User: The target is the PIN domain nuclease of a toxin-antitoxin system from Actinomycetes.

Target sequence: MSASPGTARLLLDTHVLLWWAQDSDELADDLKERIDTELEVYVSAATMWELSIKAAAGKIDLPDDLAEWAEQSGLRALPIDMTHAVLAGMLPMIHRDPFDRMLVAQALAEKLTLVTRDRFIQKYDVPILEA

Starting minibinder: QSKYFRQQRVYRENPEKQKELEEVIRALFELAKKHKEVFKKFKLLAEFADVKDYEEFKKRMSEKLSPKAQIFALYDLLKEIQ

A model of the two together, with the target as the first chain:
């Protein structure tokens, strides 16, 4: 019954989420198709938090229920738990952005492949799919 | 603004993927009839459980859920049934 060709478990960083959602030319077509068809594509509560900050600042217009929107789009919600928080705090100081540190921690803890273009994130020992 | 977040080009532009999606929607429609109570337990699906006309079911589901969400919902529903 599986219709998906891929079996990776992906975690999108915030920029990749927005680029994918907007069908942006920033993402290669084969990556957009990969994200479209992969069964397990996660979006973090950290990304929801970061986007909510931008919306509160008037920089982006978001639906009232951002988590519901993510699910209606076919993404899987990834909540932050205590293990994620401790690991994020203990990461080497390669990247200082707390949202990006949380994504790295979650990818390590949940064994996800982080989809990103961020060169500082790529310096962590975490599975990367370069966007 | 939210409309940007639901666009999935491959399902609009590829006839084979369109056919695949049609098969998914038909399966969801049949499961809503045969396994209504399990179907209704899924938050994303519950509002479609009592839609009796296939074309209306397809239209409303397509307007509310992305192709990816429809495929994901079928996968999870089948796991819950079997």
């Amino acid at each position: 019954m599986s219709a998906s060709p891929g079996t990776a478990r992906l975690l999108l960083d915030t920029h990749v989420l927005l680029w994918w959602a907007q069908d942006s030319d920033e993402l290669a077509d084969d990556l957009k198709e990969r994200i479209d068809t992969e069964l397990e594509v996660y979006v973090s509560a950290a990304t929801m938090w970061e986007l909510s900050i931008k919306a509160a600042a008037g920089k982006i217009d978001l639906p009232d229920d951002l988590a519901e929107w993510a699910e209606q789009s076919g993404l899987r919600a990834l909540p932050i738990d205590m293990t994620h928080a401790v690991l994020a705090g203990m990461l080497p100081m390669i990247h200082r952005d707390p949202f990006d540190r949380m994504l790295v921690a979650q990818a390590l803890a949940e064994k996800l492949t982080l989809v990103t273009r961020d060169r500082f994130i790529q310096k962590y020992d975490v599975p990367i799919l370069e966007a | 603004q939210s409309k940007y977040f639901r666009q999935q080009r491959v399902y609009r532009e590829n006839p084979e993927k369109q056919k695949e999606l049609e098969e998914v929607i038909r399966a969801l429609f049949e499961l809503a009839k045969k396994h209504k109570e399990v179907f209704k337990k899924f938050k994303l699906l519950a509002e479609f459980a009592d839609v009796k006309d296939y074309e209306e079911f397809k239209k409303r589901m397509s307007e509310k859920l992305s192709p990816k969400a429809q495929i994901f919902a079928l996968y999870d529903l089948l796991k819950e049934i079997q």

Reply: All structures and effects discussed here are computational predictions, not measurements.

User: The first step mutates the binder from K to L at position 43 and S to N at 66. K43 has no lasting contact, while S66 hydrogen-bonds to the backbone of target Q72 and S73. Is this a better or a worse binder?

Reply: A worse one, as predicted, so the starting design remains the parent sequence. L43 makes no steady contact either, and N66 loses part of the bonding to Q72. Neither mutation can be blamed alone.

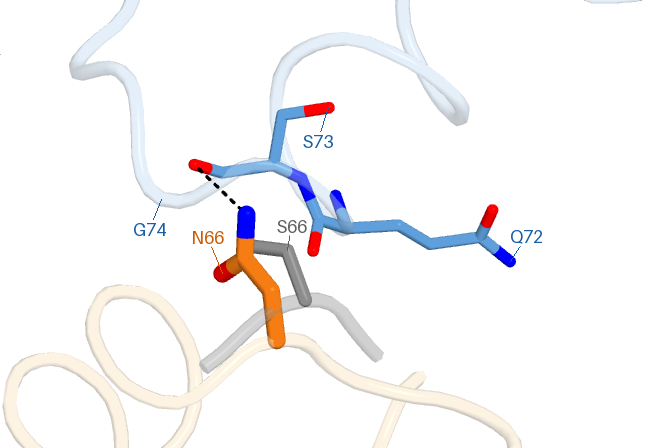
S to N at binder position 66 beside target Q72 and S73, with the old side chain gray, the new one orange and target residues blue. Throughout, dashed lines are the polar contacts of just the one model drawn; some don't hold up in repeat predictions, and the text doesn't count them.

User: Next come A to Q at 69 and F to W at 72. Binder A69 rests on target Q72, and F72 on target L39 and R76. Is binding tighter or looser?

Reply: Predicted to be looser. The variant cannot be placed on the target reliably. Both side chains grow, so crowding is plausible, though unconfirmed.

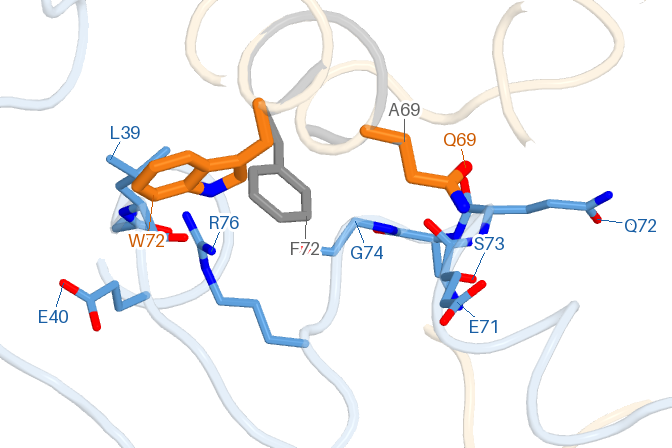
A to Q at 69 and F to W at 72, overlaid on the parent's pose near target L39, Q72 and R76.

User: Classify Y to N at 75, where the tyrosine leans on target L39: affinity-enhancing, affinity-reducing or neutral?

Reply: Roughly neutral in the prediction, so the parent sequence stays. N75 lets go of L39, suggesting that this contact contributes little here.

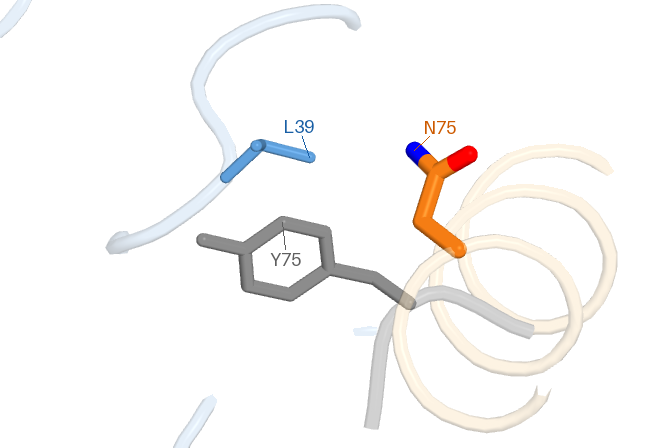
Y to N at 75 beside target L39.

User: Take R to K at 6 with Y to H at 75. R6 grazes target A21, and Y75 lies against target L39. Is that bad news for binding?

Reply: No, it is very good news for predicted binding, and this becomes the parent sequence. K6 meets target Q22 and H75 keeps L39. Binder Q7 now reaches target W20 and S73, and binder Q8 gains a backbone hydrogen bond to target D36. A better-seated N-terminal loop may explain the gain, though neither mutation is isolated.

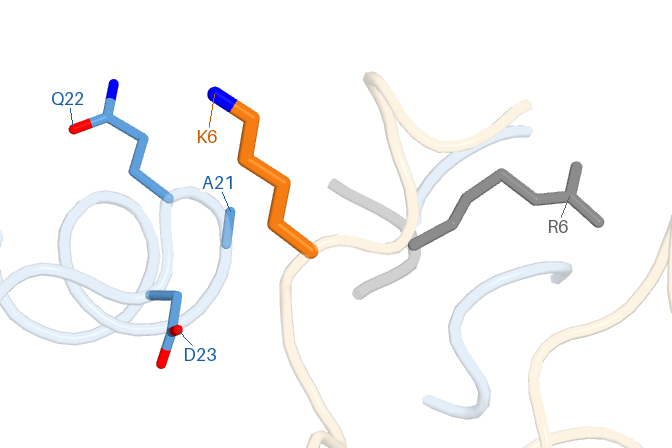
R to K at 6 near target A21, Q22 and D23, with the old binder overlaid on the new pose.

User: Evaluate Q to R at 7. The glutamine touches target W20 and hydrogen-bonds to target S73.

Reply: Predicted affinity decreases. R7 forms salt bridges with target D23 and D36, but sits near the positive target K32, and binder Q8 loses W20 and D36. The long side chain probably gains its contacts at its neighbor's expense.

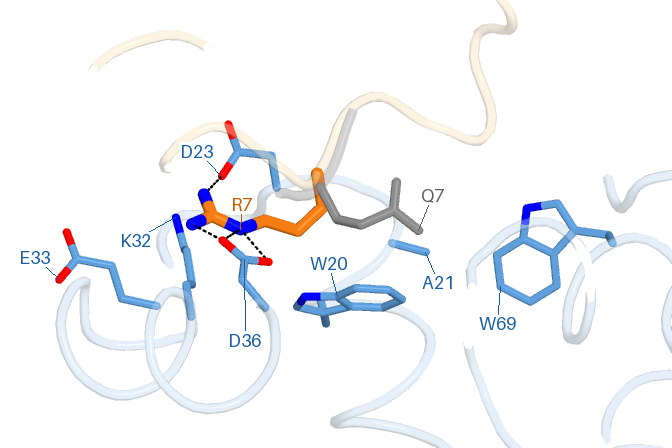
Q to R at 7 among target W20, D23, K32 and D36.

User: Should I expect Q to K at 8 to leave binding intact? Q8 lies against target W20 and D36 and hydrogen-bonds to target D36 and S73.

Reply: Expect a change for the worse. K8 contacts target W20 and D23 but gives up D36 and S73, while binder R9 loses its salt bridge to D23. Glutamine's neutral amide seems better suited to linking these target residues.

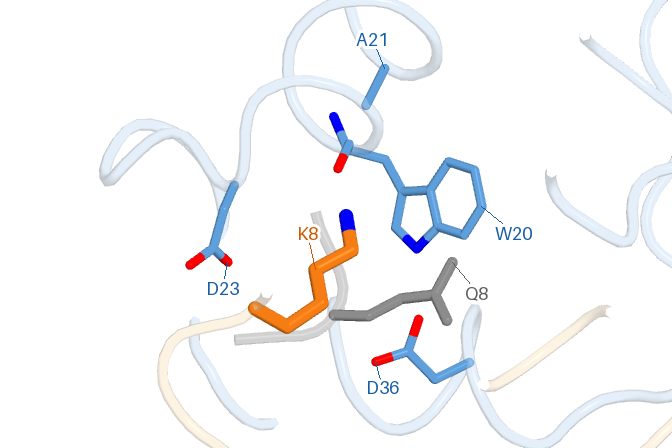
Q to K at 8 near target W20, D23 and D36, with the old binder overlaid on the new pose.

User: Consider K to R at 43 and K to V at 68. K43 now pairs with target E71. K68 touches target W20, V41 and G74 and hydrogen-bonds to the backbone of target I35, D36 and E38. Better or worse?

Reply: Far worse by prediction, with no dependable pose. Valine's side chain cannot donate hydrogen bonds to backbone carbonyls, making it the likelier culprit, although R43 may contribute.

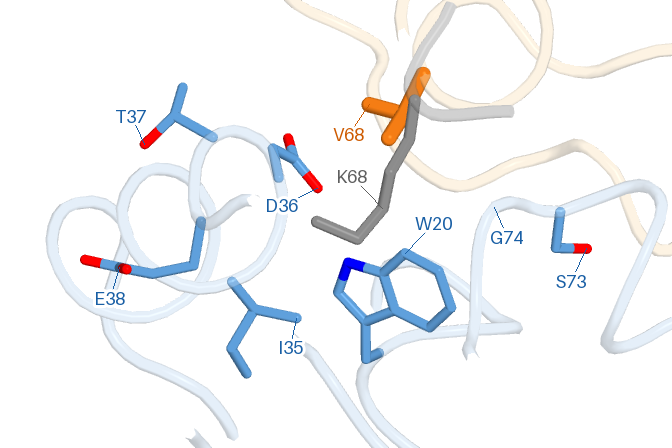
K to V at 68 near target W20, I35, D36 and E38.

User: This step combines Y to W at 4, Q to I at 8, V to I at 10 and L to N at 65. On the target, Y4 touches P63 and W69, Q8 links W20, D36 and S73, V10 meets E33 and D36, and L65 meets Q72. Tighter or looser?

Reply: Much looser, the model predicts. W4 reaches further, to target L18, L62 and L66, but I8 keeps only D36, I10 only E33, and N65 hardly reaches Q72. Those losses may outweigh the extra hydrophobic contact.

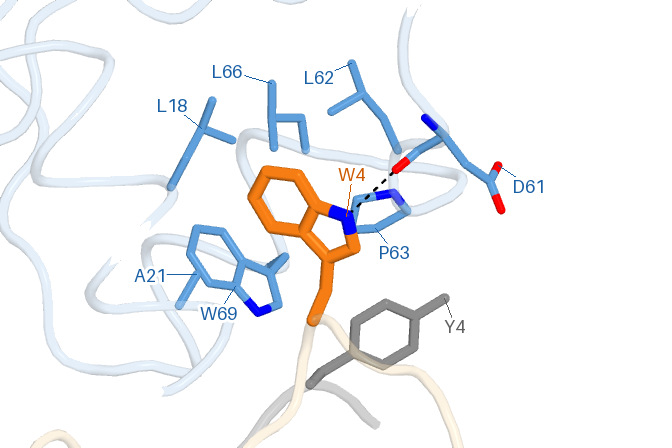
Y to W at 4 among target L18, L62, P63, L66 and W69.

User: How would you classify F to M at 72? The phenylalanine sits against target G74 and R76.

Reply: As predicted to enhance affinity, making it the new parent sequence. M72 keeps both partners, and binder K68 also settles against target D36. A flexible side chain may fit better than a rigid ring, though the contacts barely distinguish them.

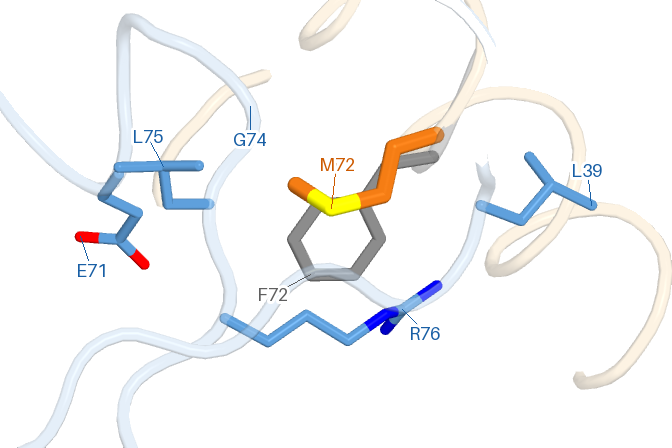
F to M at 72 beside target G74 and R76.

User: Now take Y to F at 4, K to Q at 6, Q to A at 7 and S to E at 66. On the target, Y4 hydrogen-bonds to D61 and touches L62, P63 and W69; K6 meets Q22, Q7 meets W20 and S73, and S66 bonds to Q72 and S73. Is this bad news?

Reply: Yes, for predicted binding. Q6 and A7 form backbone bonds with target A21, and E66 keeps only its backbone bond to Q72. F4, lacking the hydroxyl, loses the D61 bond and most of its packing, a plausible but unisolated cause.

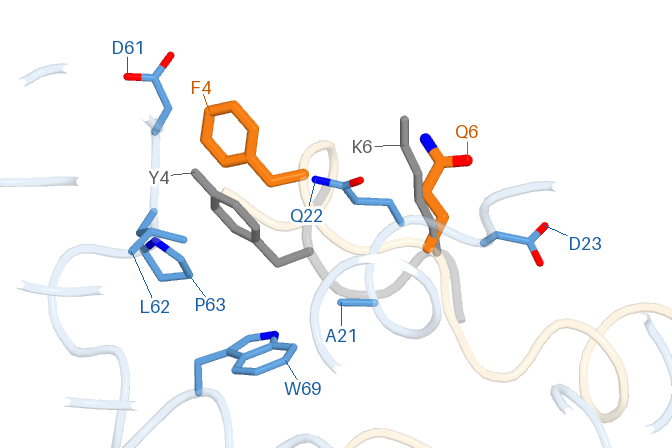
Y to F at 4 and K to Q at 6 near target A21, Q22, D61 and W69.

User: Evaluate K to T at 6, Q to G at 7, M to L at 61 and S to E at 66. K6, Q7 and S66 have the contacts just described, and M61 has no stable one.

Reply: Predicted affinity increases, and this becomes the parent sequence. T6 and G7 form backbone bonds with target A21, T6 also bonds to target Q22, and binder F5 gains target W20 and A21. L61 stays off the interface, and E66 behaves as before. Small residues may let the loop lie closer, but the credit belongs to the set.

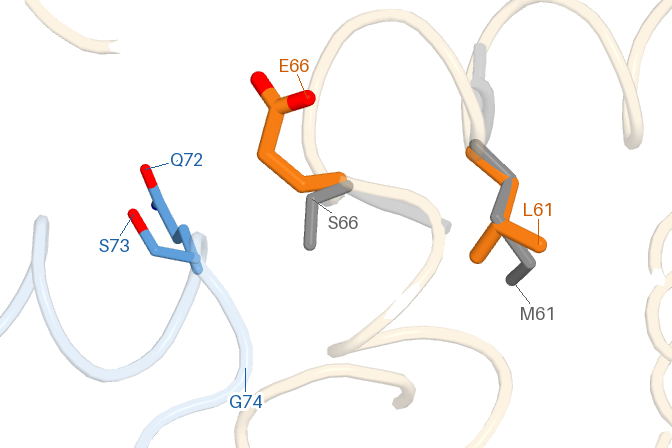
S to E at 66 and M to L at 61, shown with target Q72, S73 and G74.

User: Does V to Y at 10 leave binding intact? The valine rests on target E33 and D36.

Reply: No, the predicted change is for the worse. Y10 adds target T37, but binder K3 and Y4 lose their bonds to target D61, and binder F5 leaves target W20. The bulky ring may push the loop out of position.

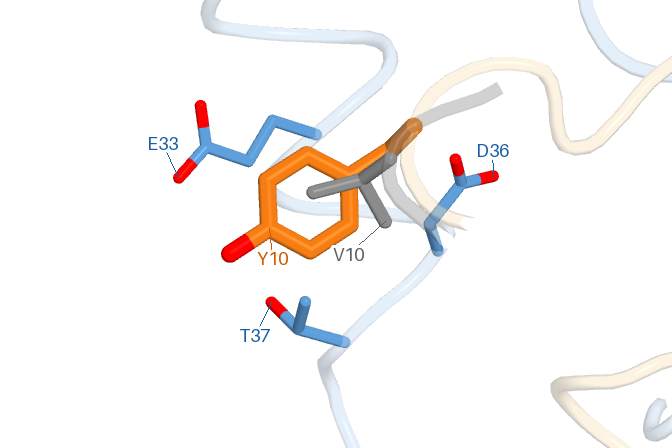
V to Y at 10 beside target E33, D36 and T37.

User: What about Y to F at 4, Q to H at 8, Y to F at 11 and H to T at 75? On the target, Y4 bonds to D61, Q8 links W20, D36 and S73, Y11 touches D36, and H75 touches L39. Better or worse?

Reply: A far worse binder in the prediction. F4 finds more hydrophobic partners but loses D61, H8 loses D36, and F11 and T75 only brush their partners. Weakening several contacts together probably explains the drop.

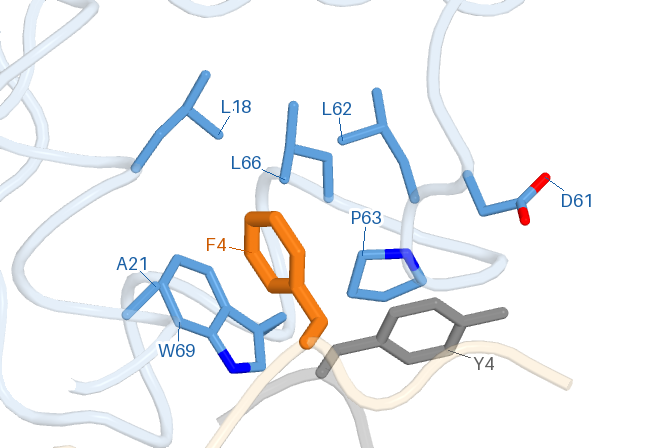
Y to F at 4 near target L18, D61, L62, P63 and W69.

User: Next are G to N at 7, Y to L at 11, E to K at 23 and L to Y at 65. G7 bonds to target A21, Y11 touches target D36, E23 has no steady partner, and L65 touches target Q72. Tighter or looser?

Reply: Predicted to be much looser. L11 and Y65 keep their partners and K23 finds none. N7 loses the A21 bond, and binder K3 and Y4 release target D61, suggesting a displaced loop.

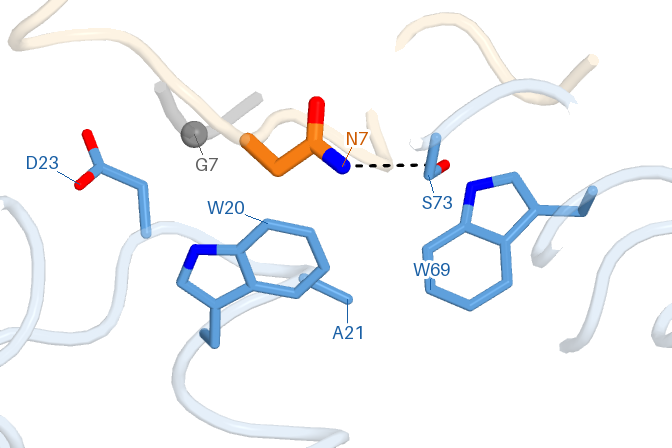
G to N at 7 near target W20, A21 and S73.

User: Classify K to I at 17 with K to R at 68. K17 skims target T37, and K68 bonds to the backbone of target I35, D36 and E38.

Reply: Strongly affinity-reducing, as modelled. I17 makes no lasting contact. R68 keeps those bonds and adds one to target G74, yet binder Y4 loses its bond to target D61 and binder F5 leaves target W20 and A21. Arginine's larger head may shift the binder.

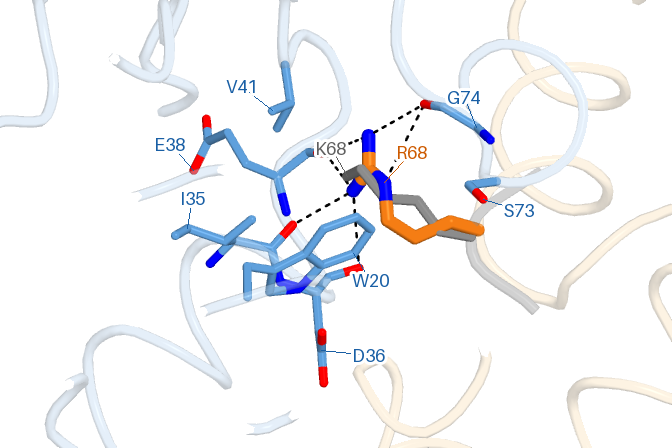
K to R at 68 among target I35, D36, E38 and G74.

User: Is Y to I at 11 with K to R at 68 bad news? Y11 rests on target D36, and K68 has those same backbone bonds.

Reply: Yes, very bad news for predicted binding. I11 contacts target D36 and T37 and R68 bonds as before, but binder K3 and Y4 lose their bonds to target D61. Two large drops sharing R68 implicate it, although it never appears alone.

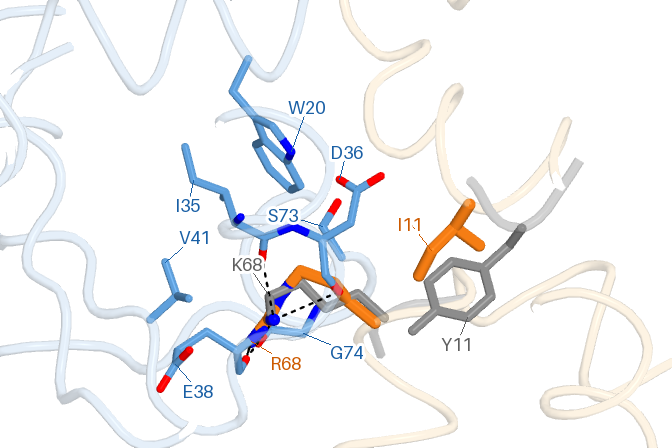
K to R at 68 and Y to I at 11, shown with target W20, I35, D36 and E38.

User: Which design is best overall, and what does this target want?

Reply: The best carries T6, G7, L61, E66, M72 and H75, and is predicted to bind far better than the start: QSKYFTGQRVYRENPEKQKELEEVIRALFELAKKHKEVFKKFKLLAEFADVKDYEEFKKRLSEKLEPKAQIMALHDLLKEIQ

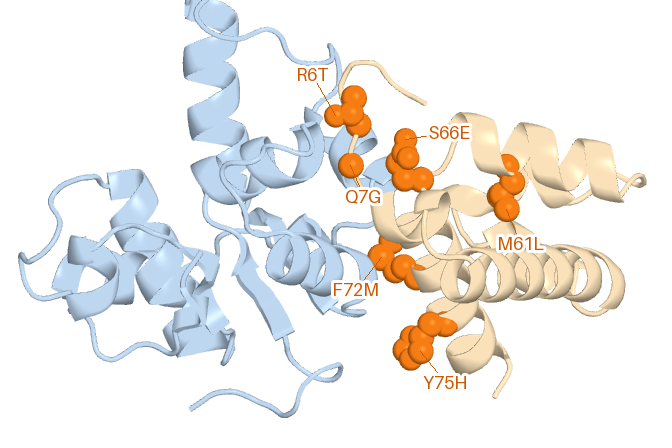
The final complex, with the target pale blue, the binder pale orange and side chains that differ from the start as orange spheres.

The predictions favor a close-fitting N-terminal loop on the binder. Y4 offers a ring to target P63 and W69 and a hydrogen bond to D61, while F5 covers target W20 and A21. Small residues at 6 and 7 accompany backbone bonding to A21, the amide of Q8 suits the site between target W20, D36 and S73, and compact V10 fits against target E33 and D36.

Further along the binder, the predictions favor lysine at 68 for the backbone carbonyls of target I35, D36 and E38, and flexible methionine at 72 against target G74 and R76. Position 75 appears more tolerant.

They disfavor arginine at 7, lysine at 8 and tyrosine at 10 and, on evidence from combined mutations only, replacing Y4 or K68 or enlarging 69 and 72 together. Extra contacts at one position tend not to pay when the loop loses its hold elsewhere.